Client: How does a minibinder grip a site that combines a strand's hydrogen-bonding backbone with greasy side chains and nearby charges? The target is bacterial phosphopantetheine adenylyltransferase.

Target: MKKAIYPGTFDPITYGHIDVIERSAALVDELIVGVLINSSKSPMFTTEERVDMIKSVVGHIPNVRVMSFEGLQAEFAKQEGAFLIHGLRAVTDFEYELQIAQASRAICPDVDTVFITASLEYAYLSSSIVRETARYNGDISKFVPDHIGKLVKDKINNIK

Starting binder: SKTTRLISPQEVNGKRYDVIFIFKGGTVDIEVYEDGKLVKSSTADAKNLNEEKIKKIVDSAVKIYEKFFKKAGLDIDLFRFYLLIFLLLIKQ

Co-folded model of the target and the binder:
Amino acid sequence: MKKAIYPGTFDPITYGHIDVIERSAALVDELIVGVLINSSKSPMFTTEERVDMIKSVVGHIPNVRVMSFEGLQAEFAKQEGAFLIHGLRAVTDFEYELQIAQASRAICPDVDTVFITASLEYAYLSSSIVRETARYNGDISKFVPDHIGKLVKDKINNIK
Amino acid sequence: SKTTRLISPQEVNGKRYDVIFIFKGGTVDIEVYEDGKLVKSSTADAKNLNEEKIKKIVDSAVKIYEKFFKKAGLDIDLFRFYLLIFLLLIKQ
């Protein structure tokens, strides 16, 4: 039985993440989308908000679970008996993803890792680009499903 | 034993392609799927990787795949880049 974890902050989830989730779910018996609790100093959305948003866009996939975790993703994978899936996007993400993968392998050498690039259409898409585009009233409809986009815009309008 | 994979999905002319690099047991398998069906594959010896061997593997793989990629409209330079990245990841 193959079990995998796709960890991330998902602040918010994007079409790039959804593509990786869908492709990953097809490769395994169970996929855990792992939402990191303390991933940044000031996330736009709470952990519960991020979990709910992910469920709203991948909840129809029968072998996908969404759960939060804290601490090192390699240790979480070992506890769950799972291998890690890392999304690779643009070249600018490469050094960070390489460092995380190298650290995960060093800390928990028994944990396998799969790197999945998003489809070419989403290769440069990140949560940061979604947040920044929305802050300047840009169109984010190509980056996130419509209801996620509304949540992003609402959050920005409520920040004073 | 430990397996490392890199999966690079592409969509060209309404067809979905998965280019997959797989390291296990000292070998790298390269597989291309078209709409979920395996259409091309190859294997390279990846034991004791160094910079020179990585260049040889990348150059050889490009020669094997470039005609298929050109015909399918797939990006051979992206293939070269991700294979290089993959070999660097498994080298350590």
């Amino acid at each position: 039985m193959k079990k995998a974890i796709y960890p991330g902050t998902f602040d918010p989830i994007t079409y790039g993440h959804i593509d990786v989730i869908e492709r990953s779910a097809a490769l395994v018996d169970e996929l855990i989308v792992g939402v990191l609790i303390n991933s940044s100093k000031s996330p736009m959305f709470t952990t519960e908000e991020r979990v709910d948003m992910i469920k709203s866009v991948v909840g129809h996939i029968p072998n996908v679970r969404v759960m939060s975790f804290e601490g090192l993703q390699a240790e979480f994978a070992k506890q769950e008996g799972a291998f890690l899936i890392h999304g690779l996007r643009a070249v600018t993400d490469f050094e960070y993803e390489l460092q995380i993968a190298q650290a995960s392998r060093a800390i928990c050498p028994d944990v396998d890792t799969v790197f999945i690039t998003a489809s070419l259409e989403y290769a440069y898409l990140s949560s940061s680009i979604v947040r920044e585009t929305a802050r300047y009233n840009g169109d984010i409809s190509k980056f996130v499903p419509d209801h996620i986009g509304k949540l992003v815009k609402d959050k920005i309008n409520n920040i004073k | 034993s430990k397996t490392t994979r890199l999966i690079s999905p592409q969509e060209v002319n309404g067809k979905r392609y998965d280019v997959i690099f797989i390291f296990k047991g000292g070998t790298v398998d390269i597989e291309v799927y078209e709409d979920g069906k395996l259409v091309k594959s190859s294997t390279a010896d990846a034991k004791n990787l160094n910079e020179e061997k990585i260049k040889k593997i990348v150059d050889s793989a490009v020669k094997i795949y470039e005609k298929f990629f050109k015909k399918a409209g797939l990006d051979i330079d992206l293939f070269r880049f991700y294979l290089l990245i993959f070999l660097l990841l498994i080298k350590q």

Consultant: It must make up for the water it displaces from polar groups while fitting the nonpolar ones. All structures and binding outcomes here are computed, with no experimental support. Mutated residues are the binder's, and those they touch are the target's. Each mutant comes from the parent, the best design so far.

Client: Arg5 pairs with the target strand and touches Val114; Leu89 touches Leu98 and Phe115. With lysine in place of Arg5 and isoleucine in place of Leu89, would binding remain the same?

Consultant: No, predicted binding increases, and this becomes the parent. Lys5 keeps those contacts, though near target Lys2, and Ile89 adds Ala101. Better packing may help, but neither mutation is isolated.

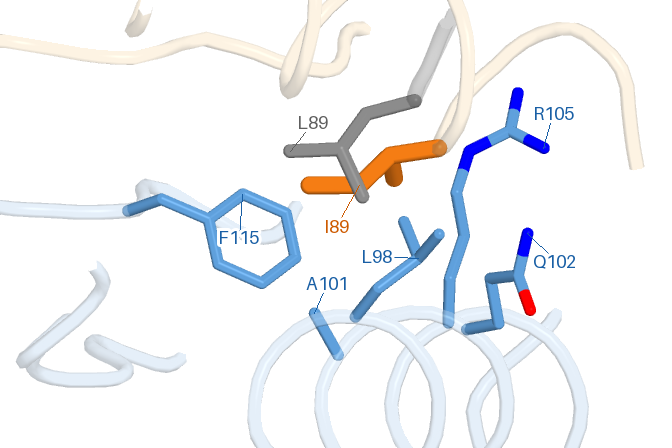
Isoleucine (orange) in place of Leu89 (gray), near target Leu98, Ala101 and Phe115 (blue). Throughout, dashed lines are the polar contacts of just the one model drawn; some don't hold up in repeat predictions, and the text doesn't count them.

Client: Phe81 rests on Val91 and Phe94. Does tyrosine in place of Phe81 give the target a stronger partner?

Consultant: Yes, a stronger predicted partner, and it carries forward. The contacts stay the same, leaving the hydroxyl's benefit unexplained.

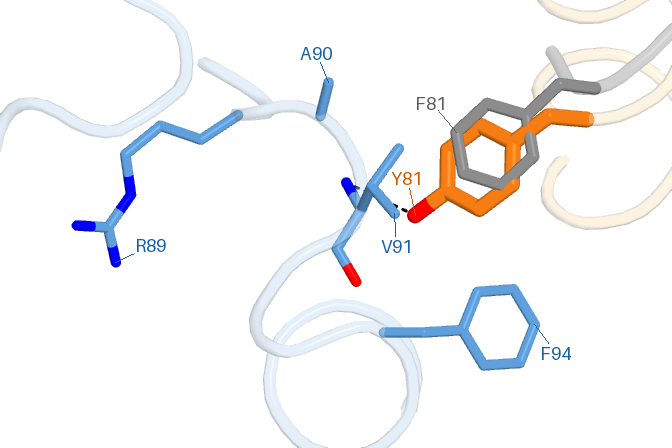
Tyrosine in place of Phe81, near target Val91 and Phe94.

Client: Ile7 touches Val114 and bonds to the backbone of Phe115 and Thr117. Does arginine in place of Ile7 undermine the parent?

Consultant: Yes, predicted binding falls. Arg7 keeps these contacts and adds Leu27, but binder Tyr81 loses Val91. This greasy spot may prefer a compact hydrocarbon.

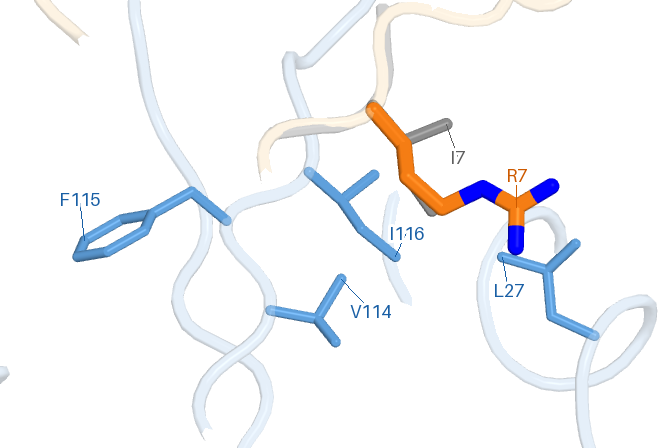
Arginine in place of Ile7, near target Leu27 and Val114.

Client: Lys5 touches Val114, and Tyr82 touches Thr117. With valine in place of each, would binding hold steady?

Consultant: No, it is predicted to drop sharply. Val5 keeps its contacts, but Val82 has no stable partner, and binder Pro9 loses a hydrogen bond to Arg23. Removing the ring may leave a gap.

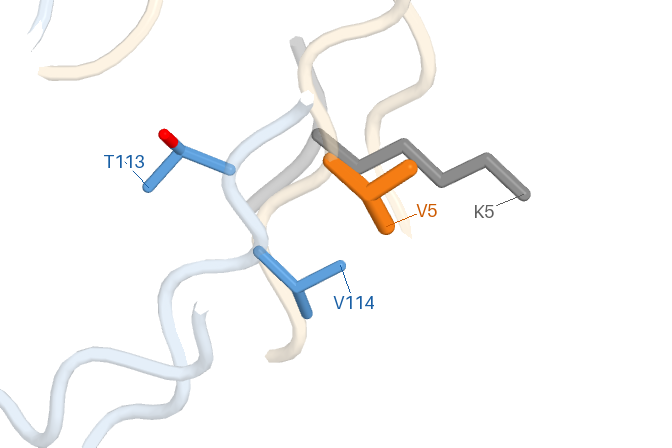
Valine in place of Lys5, near target Thr113 and Val114.

Client: Tyr81 meets Val91 and Phe94; Ile89 meets Ala101 and Phe115. Could you check whether lysine in place of Tyr81 and leucine in place of Ile89 make a stronger partner?

Consultant: No, an equivalent one by prediction, so the parent stays. Lys81 loses Val91 and binder Lys2 loses Pro109, while Leu89 adds Gln102 and Arg105. Gains and losses may cancel.

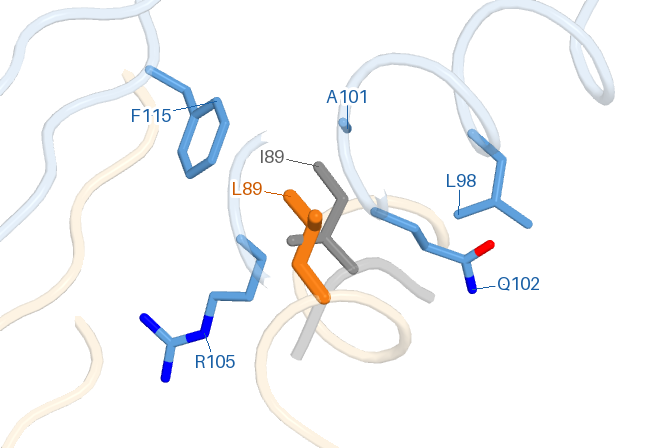
Leucine in place of Ile89, near target Gln102 and Arg105.

Client: Does tyrosine in place of Ile7, which lies against Val114, undermine the parent's grip?

Consultant: Yes, the modelled grip weakens. Tyr7 retains the backbone bonds but trades Val114 for Leu27, suggesting that the ring fits poorly.

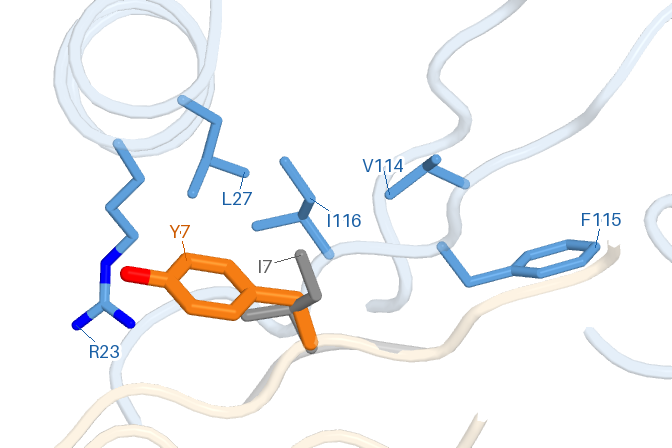
Tyrosine in place of Ile7, near target Leu27 and Val114.

Client: Would binding be unchanged with tryptophan in place of Lys5, beside Val114, and glutamine in place of Tyr82, beside Thr117?

Consultant: No, it is expected to decrease. Trp5 adds Asp112, but Gln82 only grazes Thr117. Again, losing tyrosine's packing may be responsible.

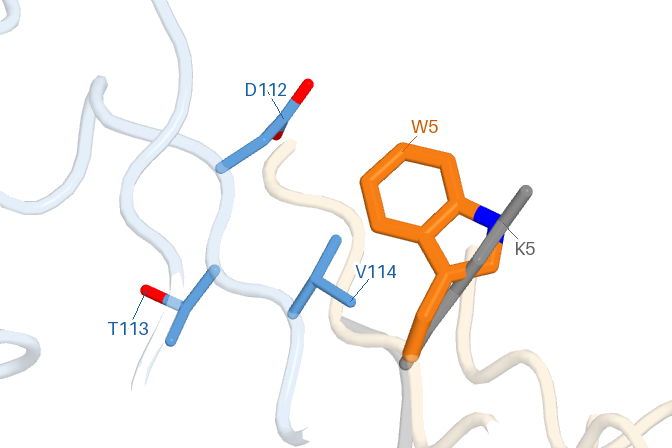
Tryptophan in place of Lys5, near target Asp112 and Val114.

Client: Does tryptophan in place of Tyr81, against Val91 and Phe94, make a stronger partner?

Consultant: No, a weaker one is predicted. Both contacts persist, so they offer no explanation; perhaps the larger ring sits awkwardly.

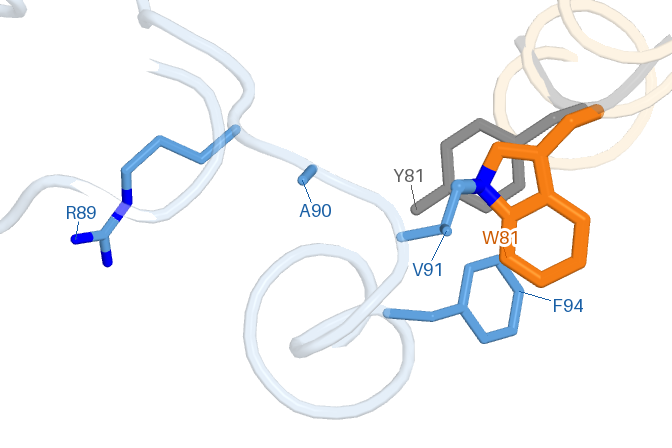
Tryptophan in place of Tyr81, near target Val91 and Phe94.

Client: Leu78 touches Leu120, and Ile89 touches Ala101 and Phe115. Does lysine in place of each undermine the parent?

Consultant: Yes, severely, according to the prediction. No reliable bound arrangement emerges. Burying charges against hydrophobic residues is a plausible cause.

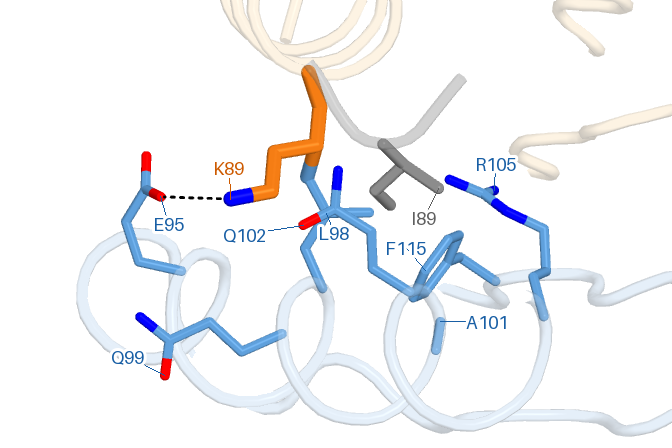
Lysine in place of Ile89, with target Ala101 and Phe115.

Client: Ser8 hydrogen-bonds to Thr117. With glycine in place of Ser8 and threonine in place of Ile89, beside Ala101 and Phe115, would binding stay the same?

Consultant: No, predicted binding falls steeply, and the binder's placement is uncertain. Glycine may loosen the strand, while threonine brings polarity to a greasy patch.

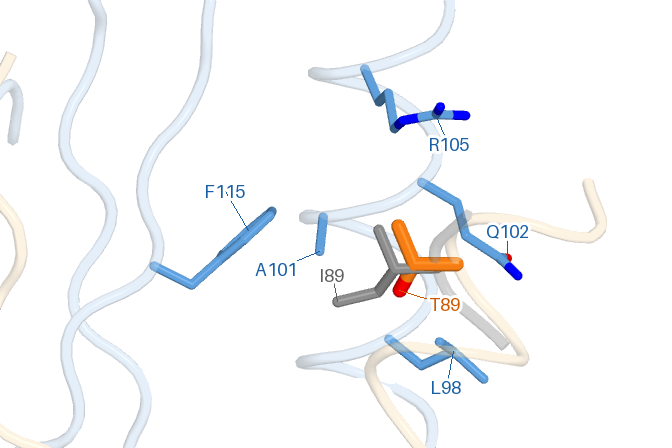
Threonine in place of Ile89, overlaid on the parent's pose, near target Ala101 and Phe115.

Client: Binder Leu88 touches Phe94, Leu98 and Gln102; Ile90 just brushes Arg105. Do arginine in place of Leu88 and valine in place of Ile90 make a stronger partner?

Consultant: Yes, by prediction, and both carry forward. Arg88 preserves those contacts, Val90 settles against Arg105, and binder Tyr81 shifts from Val91 to Ala90. Arginine's long stem probably substitutes for leucine, though credit cannot be divided.

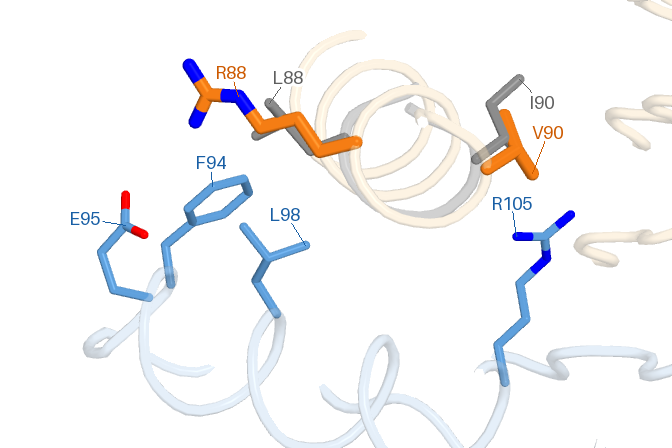
Arginine in place of Leu88 and valine in place of Ile90, near target Phe94, Glu95, Leu98 and Arg105.

Client: Tyr81 touches Ala90 and Phe94; Ile85 touches Phe94, Glu97 and Leu98. Do phenylalanine in place of Tyr81 and proline in place of Ile85 undermine this?

Consultant: Yes, computed binding is far weaker. Phe81 touches only Val91, Pro85 only Phe94, and binder Leu84 and Arg88 lose Phe94. Proline probably distorts the binder's helix.

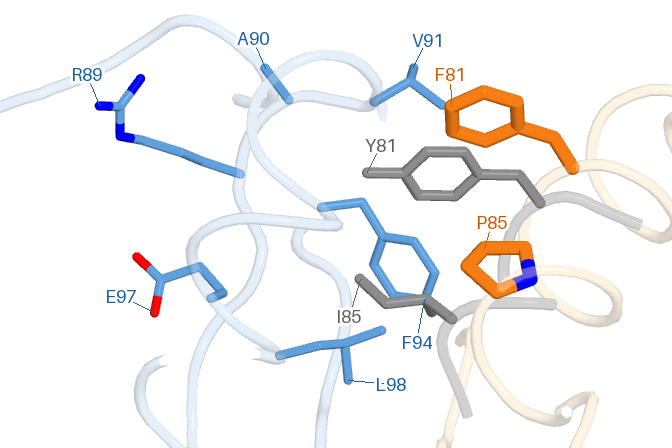
Phenylalanine in place of Tyr81 and proline in place of Ile85, near target Val91 and Phe94.

Client: Binder Lys2 bonds to the backbone of Arg105 and Cys108 and touches Pro109. Would binding hold with phenylalanine in place of Lys2 and methionine in place of Ile85, beside Phe94, Glu97 and Leu98?

Consultant: No, it is predicted to decrease. Phe2 merely rests on Arg105, Met85 meets target Leu88 and Phe94, and binder Tyr81 and Leu84 lose Phe94. Lost hydrogen bonds and rearranged packing may both matter.

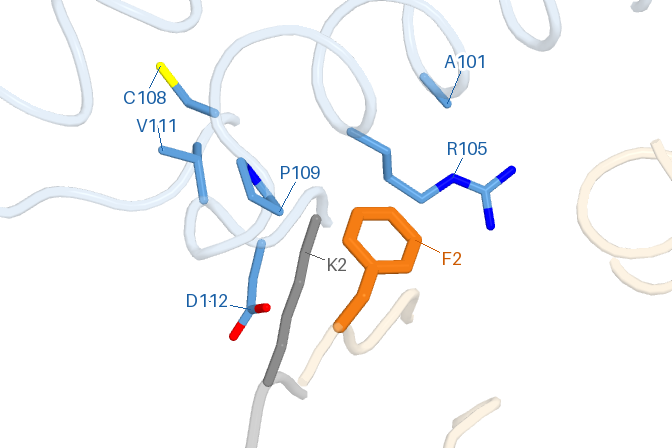
Phenylalanine in place of Lys2, near target Arg105, Cys108 and Pro109.

Client: Pro9 touches and hydrogen-bonds to Arg23; Leu84 touches Phe94. Could you check whether leucine in place of Pro9 and lysine in place of Leu84 make a stronger partner?

Consultant: Yes, a stronger predicted partner, which becomes the parent. Both keep their packing, and binder Ile85 gains target Leu88, although positions 8 and 9 lose hydrogen bonds. Removing proline may let the strand settle, but the contacts leave the cause unclear.

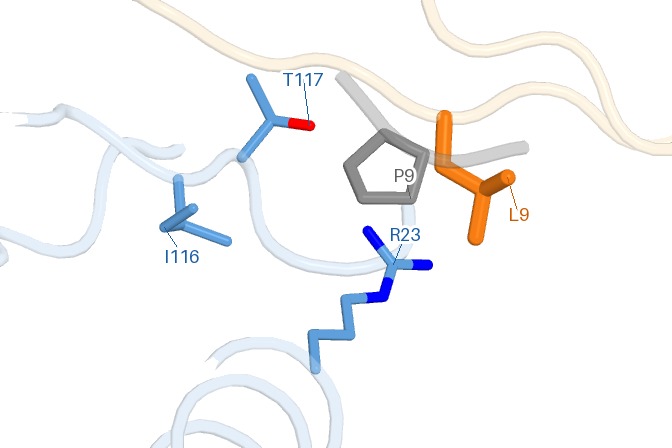
Leucine in place of Pro9, near target Arg23.

Client: Thr3 hydrogen-bonds to Asp112 and Thr113; Ile89 touches Ala101, Arg105 and Phe115. Do arginine in place of Thr3 and leucine in place of Ile89 undermine the parent?

Consultant: Yes, predicted binding suffers greatly. Arg3 loses both bonds, and binder Ser8 and Ile85 lose some packing, though Leu89 reaches Leu98. Since Leu89 also appears in a neutral mutant, a frayed strand seems the likelier cause.

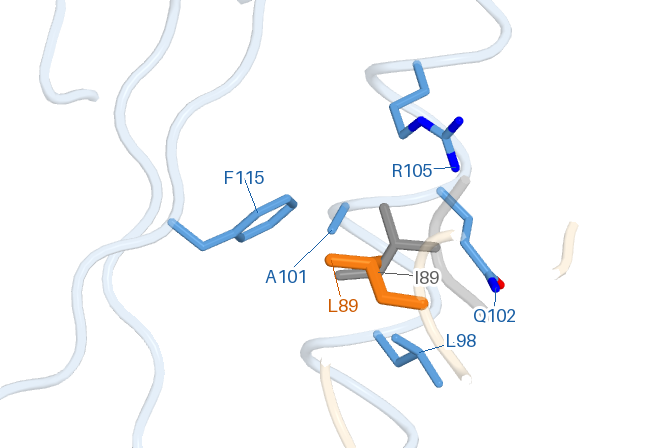
Leucine in place of Ile89, near target Leu98, Ala101 and Phe115.

Client: Ile7 touches Val114 and Ile116; Gln92 skims Gln102, Arg105 and Ala106. With tyrosine in place of Ile7 and histidine in place of Gln92, would binding remain the same?

Consultant: No, a large decrease is predicted. Tyr7 trades Ile116 for Leu27, His92 hardly reaches Arg105, and binder Lys2 loses its bond to Cys108. Tyrosine is unfavorable alone, so it probably contributes.

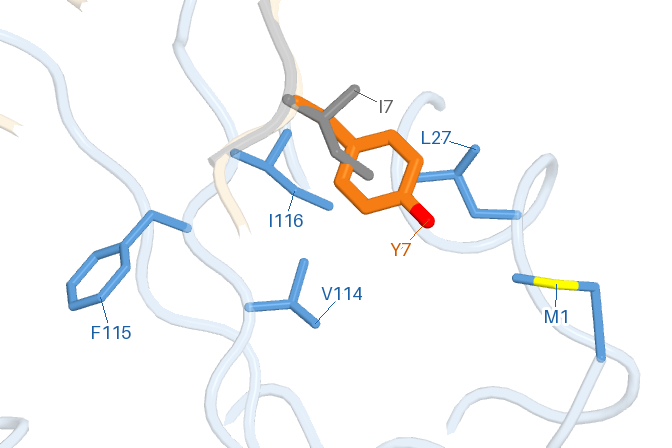
Tyrosine in place of Ile7, near target Leu27, Val114 and Ile116.

Client: Neither Ile20 nor Asp29 has a lasting target contact. Do valine in place of Ile20 and threonine in place of Asp29 undermine the parent?

Consultant: No, predicted binding keeps pace, and the parent stays. Binder Ile7 gains a hydrogen bond to Thr117, but both mutations remain off the interface, which probably explains the tie.

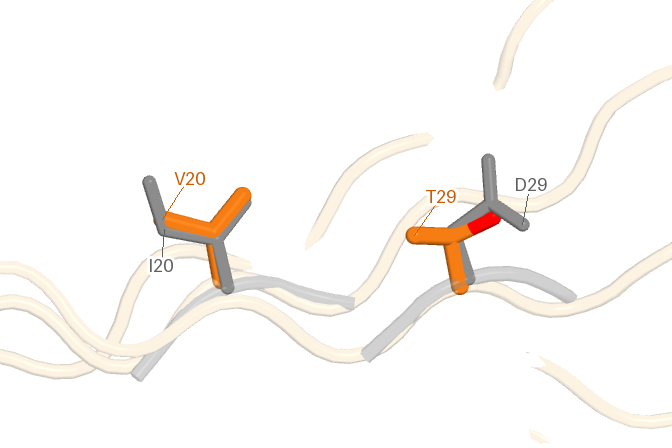
Valine in place of Ile20 and threonine in place of Asp29, with no target residue nearby.

Client: Which design is best overall?

Consultant: The one carrying Lys5, Leu9, Tyr81, Lys84, Arg88, Ile89 and Val90. It is predicted to bind far better than the start, with a confidently modelled interface.

Final binder: SKTTKLISLQEVNGKRYDVIFIFKGGTVDIEVYEDGKLVKSSTADAKNLNEEKIKKIVDSAVKIYEKFFKKAGLDIDLFRYYLKIFLRIVKQ

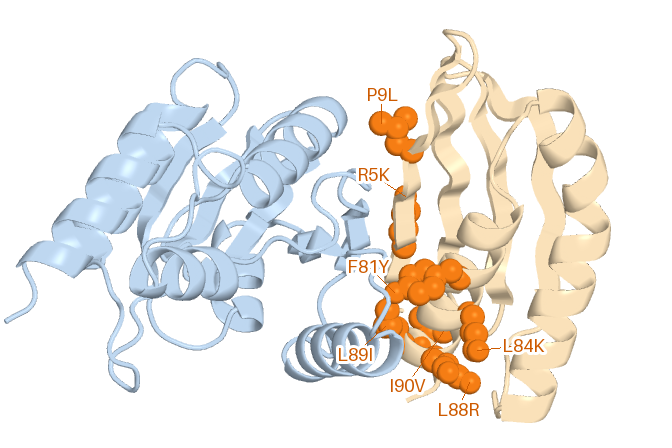
The final complex, with the target pale blue, the binder pale orange and side chains that differ from the start as orange spheres.

Client: What does this target want from a binder?

Consultant: The predictions favor a strand whose positions 3, 5 and 7 pair with the backbone of target Thr113, Phe115 and Thr117. They favor isoleucine at 7 against Val114 and Ile116 and, less certainly, threonine at 3 and a hydrogen-bonding lysine at 2.

They also favor a helix covering target Phe94, Leu98 and Phe115, with branched hydrocarbons at 85 and 89 and tyrosines at 81 and 82. In the final model, binder Tyr81 hydrogen-bonds to the backbone of target Arg89 and Val91. Long, positively charged side chains fit at 84 and 88, where Arg88 forms a salt bridge with target Glu95.

They disfavor arginine or tyrosine at 7 and tryptophan at 81. Paired mutations also suggest avoiding glycine at 8, smaller residues at 82, proline at 85, and polar side chains at 78 or 89.